Fitting a minibinder to an acidic face of acyl carrier protein

The target, an acyl carrier protein from Pseudorhodoplanes sp., presents a mixed surface: exposed leucine and valine side chains lie among aspartates and glutamates. A binder must cover the nonpolar patch without stranding the neighboring carboxylates, which lose favorable contacts with water when buried. All structures and binding changes described here are computational predictions rather than experimental observations.

Target sequence: MALLRIALALLVTCTVARSATSLSVAGCQGAVTGLIADHFDVENPKVVPRANLEKDLGADDLDQVELVLAMEELFKIEIPDDEADRLKTVGDMVAFANRNAKTGCR

Starting sequence of the 78-residue helical binder: SIKRVMHRVAQKLFNLITAYGVSSFEEAKLIIRDFYYLMEGVVDYVIENGIDLSDDELEELLDKVFDEHFEKVKEALN

The predicted pose of the binder on its target:
């Protein structure tokens, strides 16, 4: 019977993973590769800048949506559709984060 | 793992909104984002209250959240 209803205030995401990696050196590459490795449950050595999200990591349309959402939450940015379309590789995502991240990288 | 459970439930929603005719990336992103906020809220509640759920029990709970959310989406599309 009971409709499981969660009356939660809008949460800015609980993004605990950001804290641990923000002490890393060198821009957003560590944060982005960690986000991608976690998403696909793959080992870090496979998440290299040249890796193609679809061809090498197996991203489908939902994966692309989820990765874009994860970047927006982690870096406190909004990624327009036309920008999201250009994120084909890990390196594309790193470059975008380096240009646009407001937090989460340092 | 919680993340895998949430992904499986989100896949069900994504498949349905695609079949229902939602084809815009922006619209799909917003619908999936809103649903993720709902799921994260449920998971946070469960953790904060010390409720011990297996992955299967969590998935069943989130499936009910999906069913309720989708009914609201269907009403809004009327």

The site is mostly helical, with target L62, V65, V68 and L69 forming the nonpolar patch and target D38, D41, D60, D61, E66, E72 and D81 supplying negative charge. The binder meets it with its first two helices. All mutations are in the binder, and each design is compared with the parent sequence, the best one found up to that point.

The first design combines Q11->V, I32->Y and G41->M. In the parent, Q11 rests on target L62, I32 lies against target L62, V65 and L69, and G41 makes no lasting contact. After these mutations, the predicted affinity is much lower, and they are discarded. No reliable binding arrangement emerges. Tyrosine may be too large for the space that isoleucine fills, although the other changes could also be responsible.

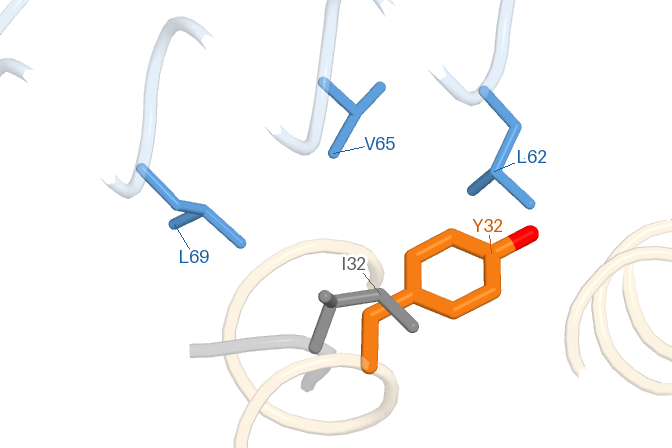
I32->Y beside target L62, V65 and L69, with the old side chain gray, the new one orange and target residues blue. Each close-up shows one of several predicted models, with close polar atoms joined by dashes; only those that persist from model to model count as bonds in the text.

The next design carries R4->N alone, replacing an arginine that only grazes target D41. For predicted binding, the mutation is beneficial, and it enters the parent sequence. N4 also hardly reaches D41, but neighboring binder K3 now forms a salt bridge with that aspartate and a hydrogen bond to the backbone of target D38. Binder F25 gains contact with target Q64, while binder E26 loses a hydrogen bond to the target D81 backbone. The benefit therefore seems indirect, perhaps because a short, neutral neighbor lets K3 settle against the target.

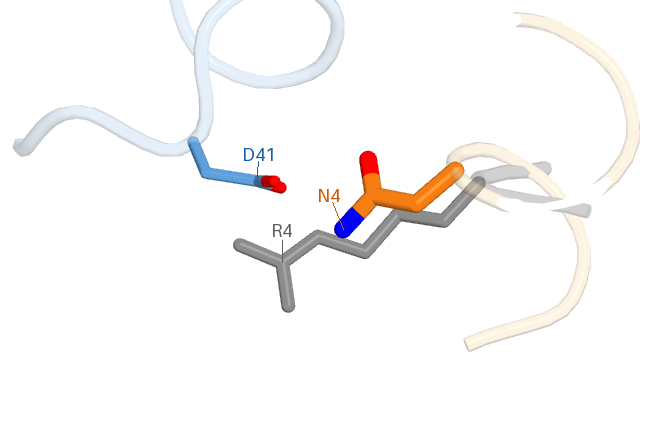
R4->N with target D41.

A10->K and I32->R introduce positive charges where A10 brushes target L62 and E66 and I32 covers the nonpolar patch. Here predicted binding goes down sharply, and the parent stands. The complex cannot be modelled with confidence. A likely explanation is that even an acidic target offers little compensation for a charge buried against leucine and valine, though neither mutation is tested alone.

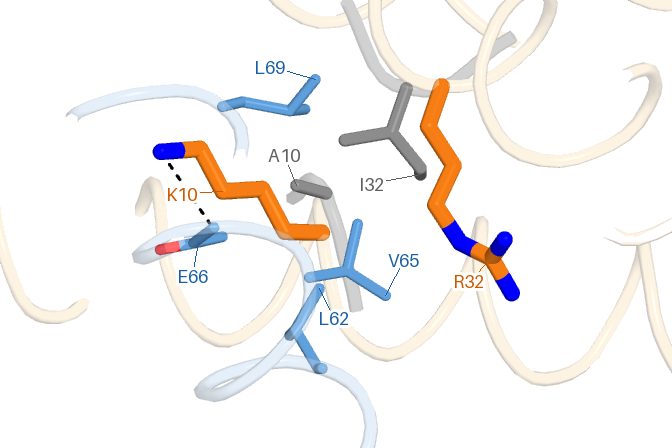
I32->R and A10->K with target L62, V65, E66 and L69.

Another design joins Q11->H, F14->Y and D67->E. Q11 touches target L62, F14 lies on target D61 and L62, and D67, in the third helix, has no stable contact. Modelled with the target, this variant is seemingly a stronger binder, and all three mutations are carried forward. H11 keeps the L62 contact and adds a hydrogen bond to target D60. Y14 packs as phenylalanine did, E67 stays out of the interface, and binder F25 loses target Q64. Histidine plausibly suits this boundary because its ring can cover a leucine while bonding to a carboxylate, but its share of the gain is not isolated.

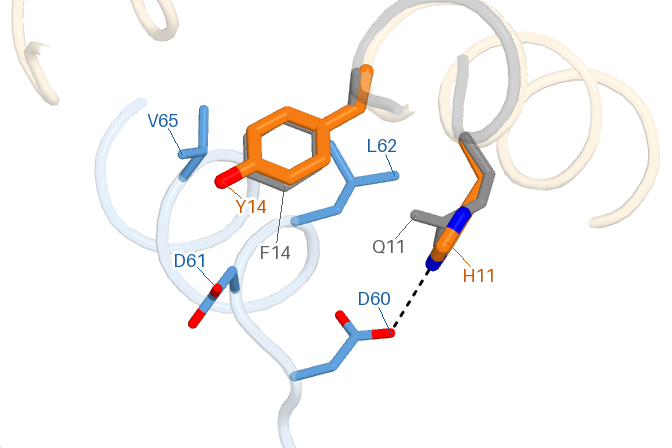
F14->Y and Q11->H with target D60, D61, L62 and V65, the old binder superimposed on the new pose.

Consider N4->R, H11->Q and Y14->F, which restore the starting residues where N4 skims target D41, H11 contacts target D60 and L62, and Y14 covers target D61 and L62. Together they tend to worsen predicted binding and are not kept. The D60 hydrogen bond disappears, and new salt bridges from binder R4 to target D41 and binder K3 to target D38 evidently do not compensate. Since E67 remains, it cannot by itself account for the earlier gains.

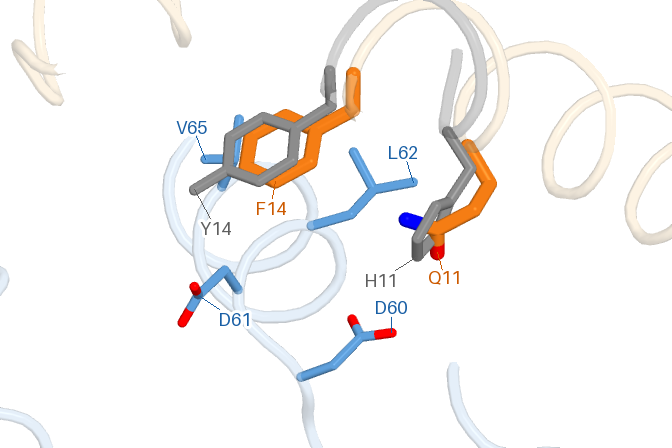
Y14->F and H11->Q with target D60, D61, L62 and V65.

E26->L replaces a glutamate that makes a backbone hydrogen bond with target D81 while holding its own negative charge nearby. In the parent sequence, this mutation seems inconsequential for predicted binding, so E26 stays. Leucine preserves the backbone bond and removes the like-charge pairing, which suggests that relieving this repulsion is not enough to matter.

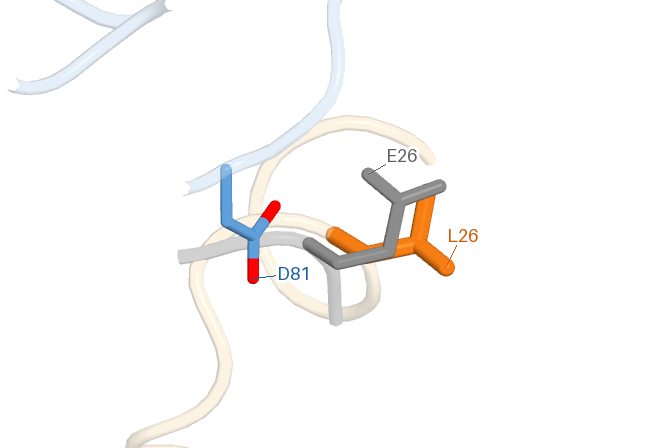
E26->L with target D81.

K3->R and K29->H alter two lysines. K3 touches target L11, bonds to the target D38 backbone and pairs with target D41. K29 lies along target V65, L69 and E72, forming a salt bridge with E72 and a hydrogen bond to the target I79 backbone. After these mutations, the computed affinity is much lower, and the parent is retained. R3 pairs with D38 instead of D41. H29 keeps L69 and bonds to target D81, but loses V65, E72 and I79, while binder F25 loses target V68. Histidine, shorter and mostly neutral, probably cannot match lysine's combination of a nonpolar stem and a charged tip, although R3 may share the cost.

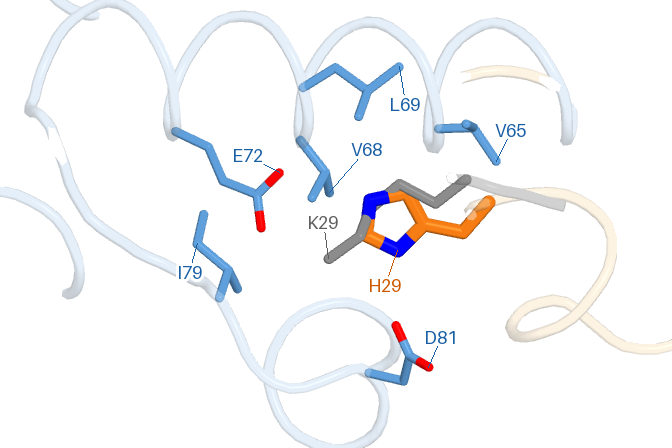
K29->H with target V65, V68, L69, E72, I79 and D81.

The following design combines Y14->N, F25->K and R33->Y. Y14 covers target D61 and L62, F25 sits against target V65, V68, D81 and A84, and R33 rests on target L69. For predicted binding, the set is severely detrimental and is dropped. No convincing complex is obtained. Replacing the rings at 14 and 25 with polar side chains presumably removes much of the cover over the nonpolar patch, but the individual effects are unknown.

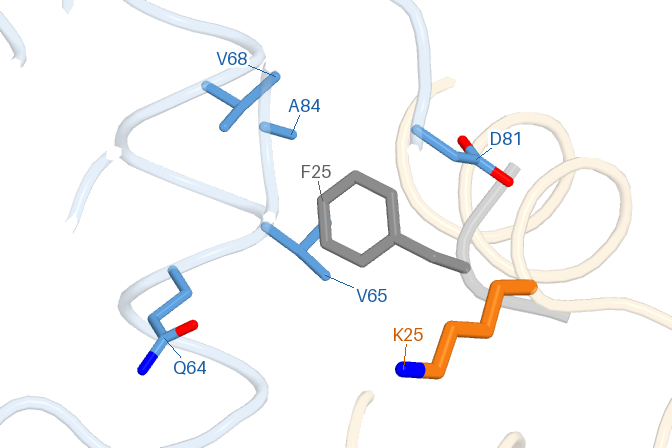
F25->K with target Q64, V65, V68, D81 and A84, the variant superimposed on the earlier design's pose.

E26->R and L38->A change the glutamate beside target D81 and a leucine with no persistent target contact. With this pair, predicted binding goes up, and both join the parent sequence. R26 keeps the backbone hydrogen bond without forming a steady salt bridge, and A38 remains out of contact. Because leucine at 26 made little difference, any benefit there may come from longer-range attraction to the acidic surface. L38->A could instead be acting through the binder's own packing.

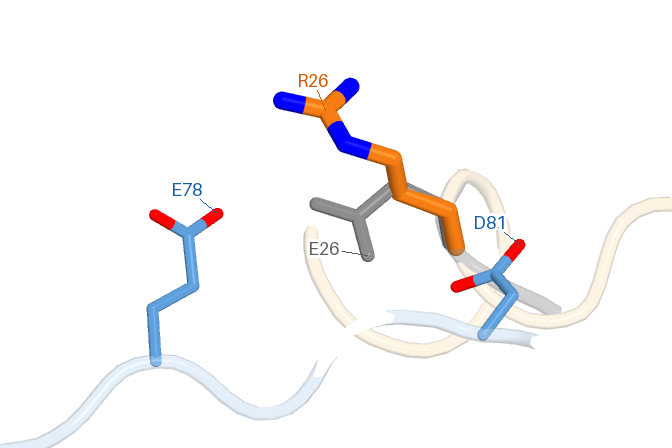
E26->R with target E78 and D81.

The next mutations are K3->N, H7->N and E40->Y. K3 now bonds to the backbone of target D38 and H39 and pairs with target D41. H7 lies on target L62 and bonds to target E66, while E40 has no regular partner. In the modelled complex, the variant is seemingly a far weaker binder, and it is set aside. N3 loses its hold on the target, and N7 keeps E66 but gives up L62. Y40 finds target A7 and L11, apparently too little to offset the lost charge and packing.

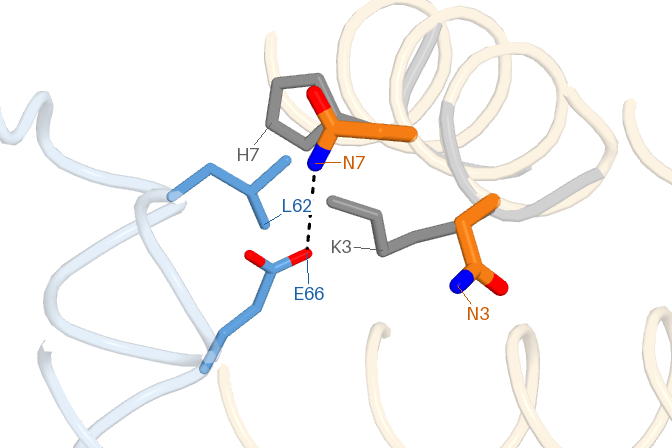
K3->N and H7->N with target L62 and E66, the old binder superimposed on the new pose.

Consider next I2->L, R33->T and Y37->L, where only R33 has a steady contact, with target L69. The combination tends to worsen predicted binding greatly, leaving the parent in place. T33 scarcely reaches L69, neither new leucine engages the target, and the binder shifts position. Threonine may be too short to replace arginine's long stem, although the other mutations could disturb the binder's helices.

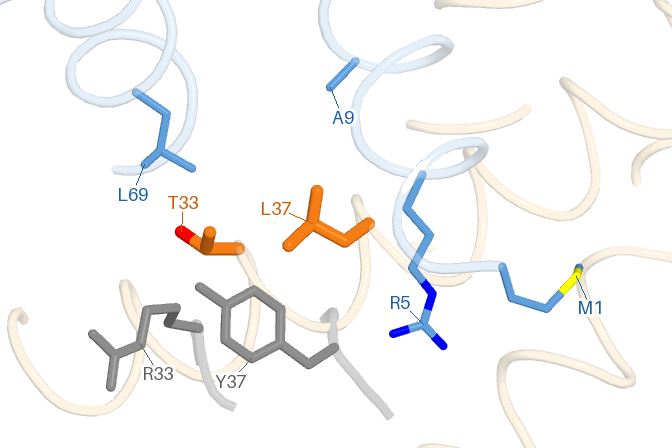
R33->T and Y37->L with target M1, R5, A9 and L69.

E27->Q and E68->D alter glutamates that make no sustained contact with the target. The pair appears inconsequential for predicted binding and is not adopted. The new residues also stay clear of the interface, so removing a negative charge seems to offer little at this distance.

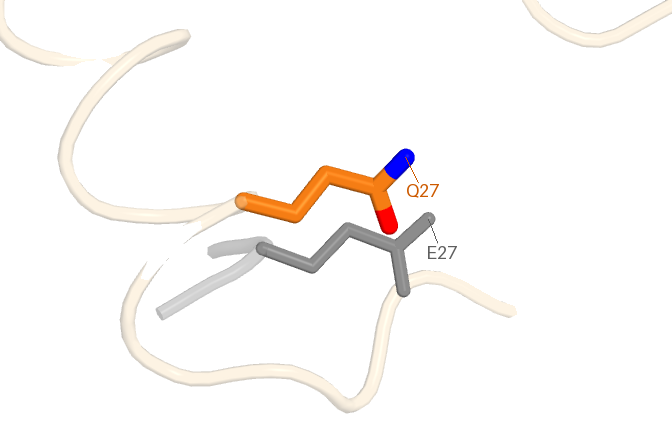
E27->Q, with no target residue near enough to be drawn.

Y36->W enlarges a ring that both packs against target E66 and hydrogen-bonds to it. After this mutation, the predicted affinity is lower, so tyrosine is kept. Tryptophan makes the same kinds of contact, and binder R26 even gains a salt bridge with target E78. The contacts do not explain the decline, though the larger ring may fit less comfortably.

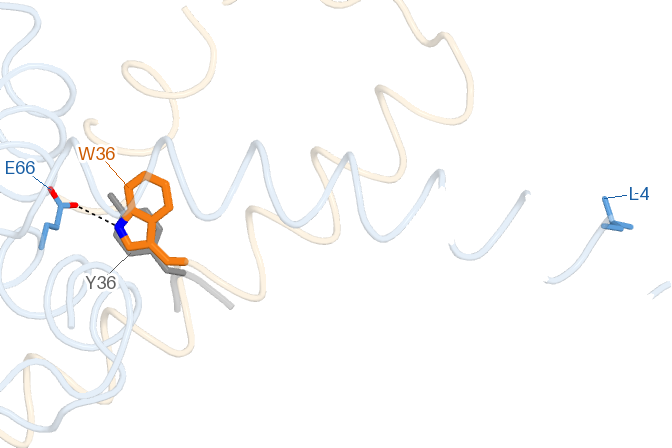
Y36->W with target L4 and E66.

A further design combines K3->R, K29->F and Y36->A. K3 engages target D38, H39 and D41, K29 spans target V65 and L69 to reach E72 and I79, and Y36 bonds to target E66. For computed binding, these mutations are strongly detrimental and are rejected. The binder finds no dependable placement. Phenylalanine cannot form a salt bridge and alanine has no side-chain hydrogen bond to offer, so target E72 and E66 probably both lose partners.

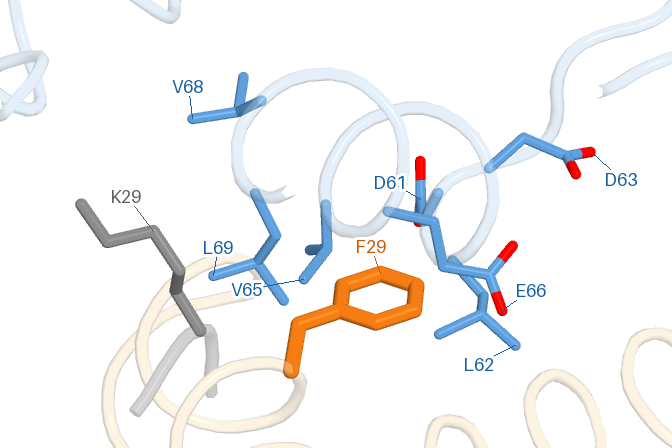
K29->F with target D61, L62, D63, V65, E66, V68 and L69, the variant superimposed on the earlier design's pose.

R26->Y and Y37->E replace the arginine at target D81 and a tyrosine with no lasting target contact. In this case predicted binding goes down, and the parent is unchanged. Y26 retains the backbone hydrogen bond, E37 finds no partner, and binder F25 regains target Q64. Both mutations make the binder more negative, which could weaken its attraction to this surface, but neither is isolated.

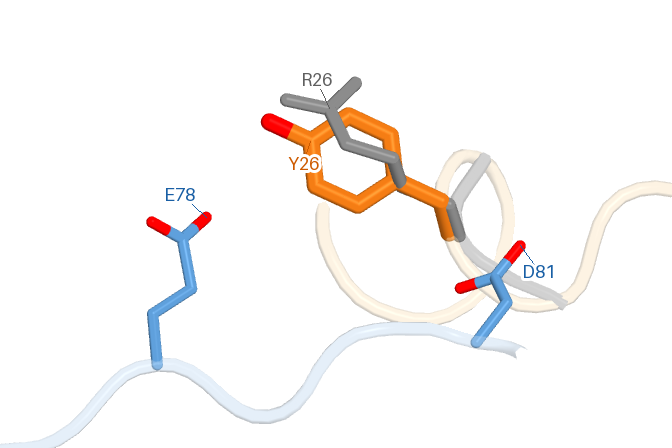
R26->Y with target E78 and D81.

K29->A and R33->I shorten the side chains that lie over target L69, with K29 also reaching target V65, E72 and I79. The modelled variant is seemingly a much weaker binder and is not retained. Its position on the target is uncertain. As with histidine and phenylalanine at 29, the likely lesson is that a side chain must supply charge here as well as packing, though I33 may contribute to the loss.

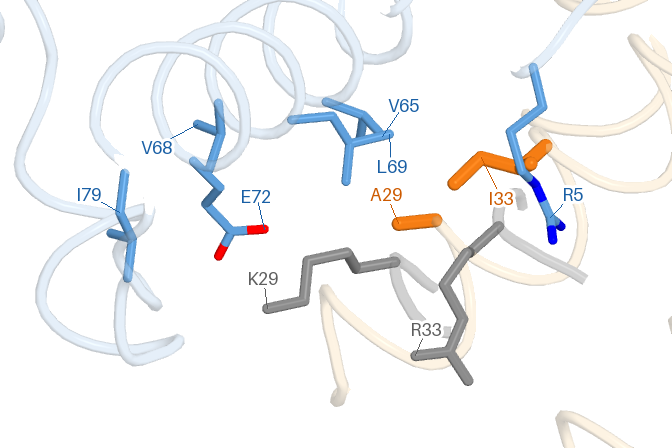
K29->A and R33->I with target R5, V65, V68, L69, E72 and I79.

Consider H7->Y, R33->F and Y37->W, at positions where H7 contacts target L62 and E66, R33 leans on target L69, and Y37 has no steady partner. These mutations tend to worsen predicted binding markedly and are discarded. No credible complex results. The new rings may crowd the interface, and the loss of R33's charge could add to the penalty.

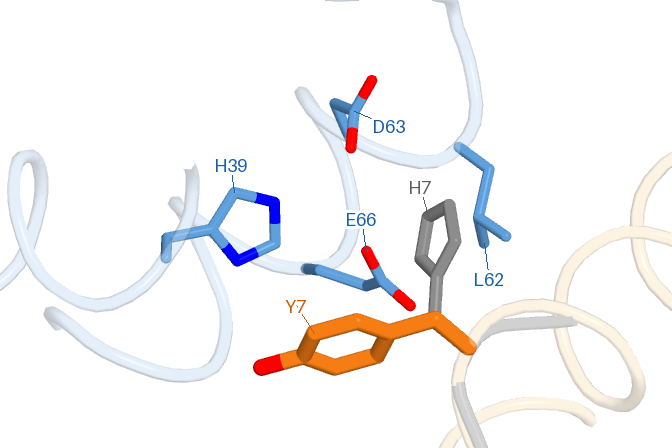
H7->Y with target H39, L62, D63 and E66, the variant superimposed on the earlier design's pose.

The best design overall carries R4->N, Q11->H, F14->Y, E26->R, L38->A and D67->E. It is predicted to bind far better than the starting sequence, through a confidently modelled interface.

Final sequence: SIKNVMHRVAHKLYNLITAYGVSSFREAKLIIRDFYYAMEGVVDYVIENGIDLSDDELEELLDKVFEEHFEKVKEALN

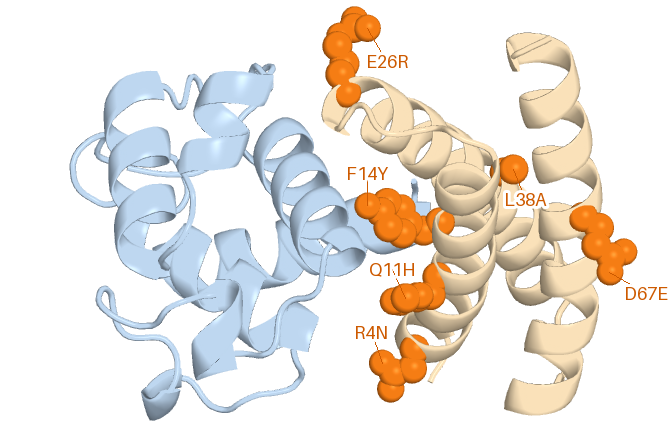
The final complex, with the target pale blue, the binder pale orange and side chains that differ from the start shown as orange spheres.

For this target, the predictions favor a nonpolar center bordered by side chains that combine packing with polar bonding. In the center, binder I32 supplies a compact aliphatic group for target L62 and V65, while aromatic rings at binder 14 and 25 cover target L62 and the V65, V68 and A84 surface, respectively. Binder H7 and H11 rest on L62 while bonding to target E66 and D60, and tyrosine is preferred to tryptophan at binder 36, beside E66.

Around this center, the predictions favor long, positive side chains: binder K29 for target E72 and the I79 backbone, K3 for target D41, R33 over target L69 and, less certainly, R26 near target D81. Asparagine is favored over arginine at binder 4. The changes to avoid are bulk or charge at binder 32, loss of the rings at 14 and 25, and replacement of K3, K29 or R33, although these warnings rest on designs with several simultaneous mutations. An added salt bridge does not by itself ensure better predicted binding.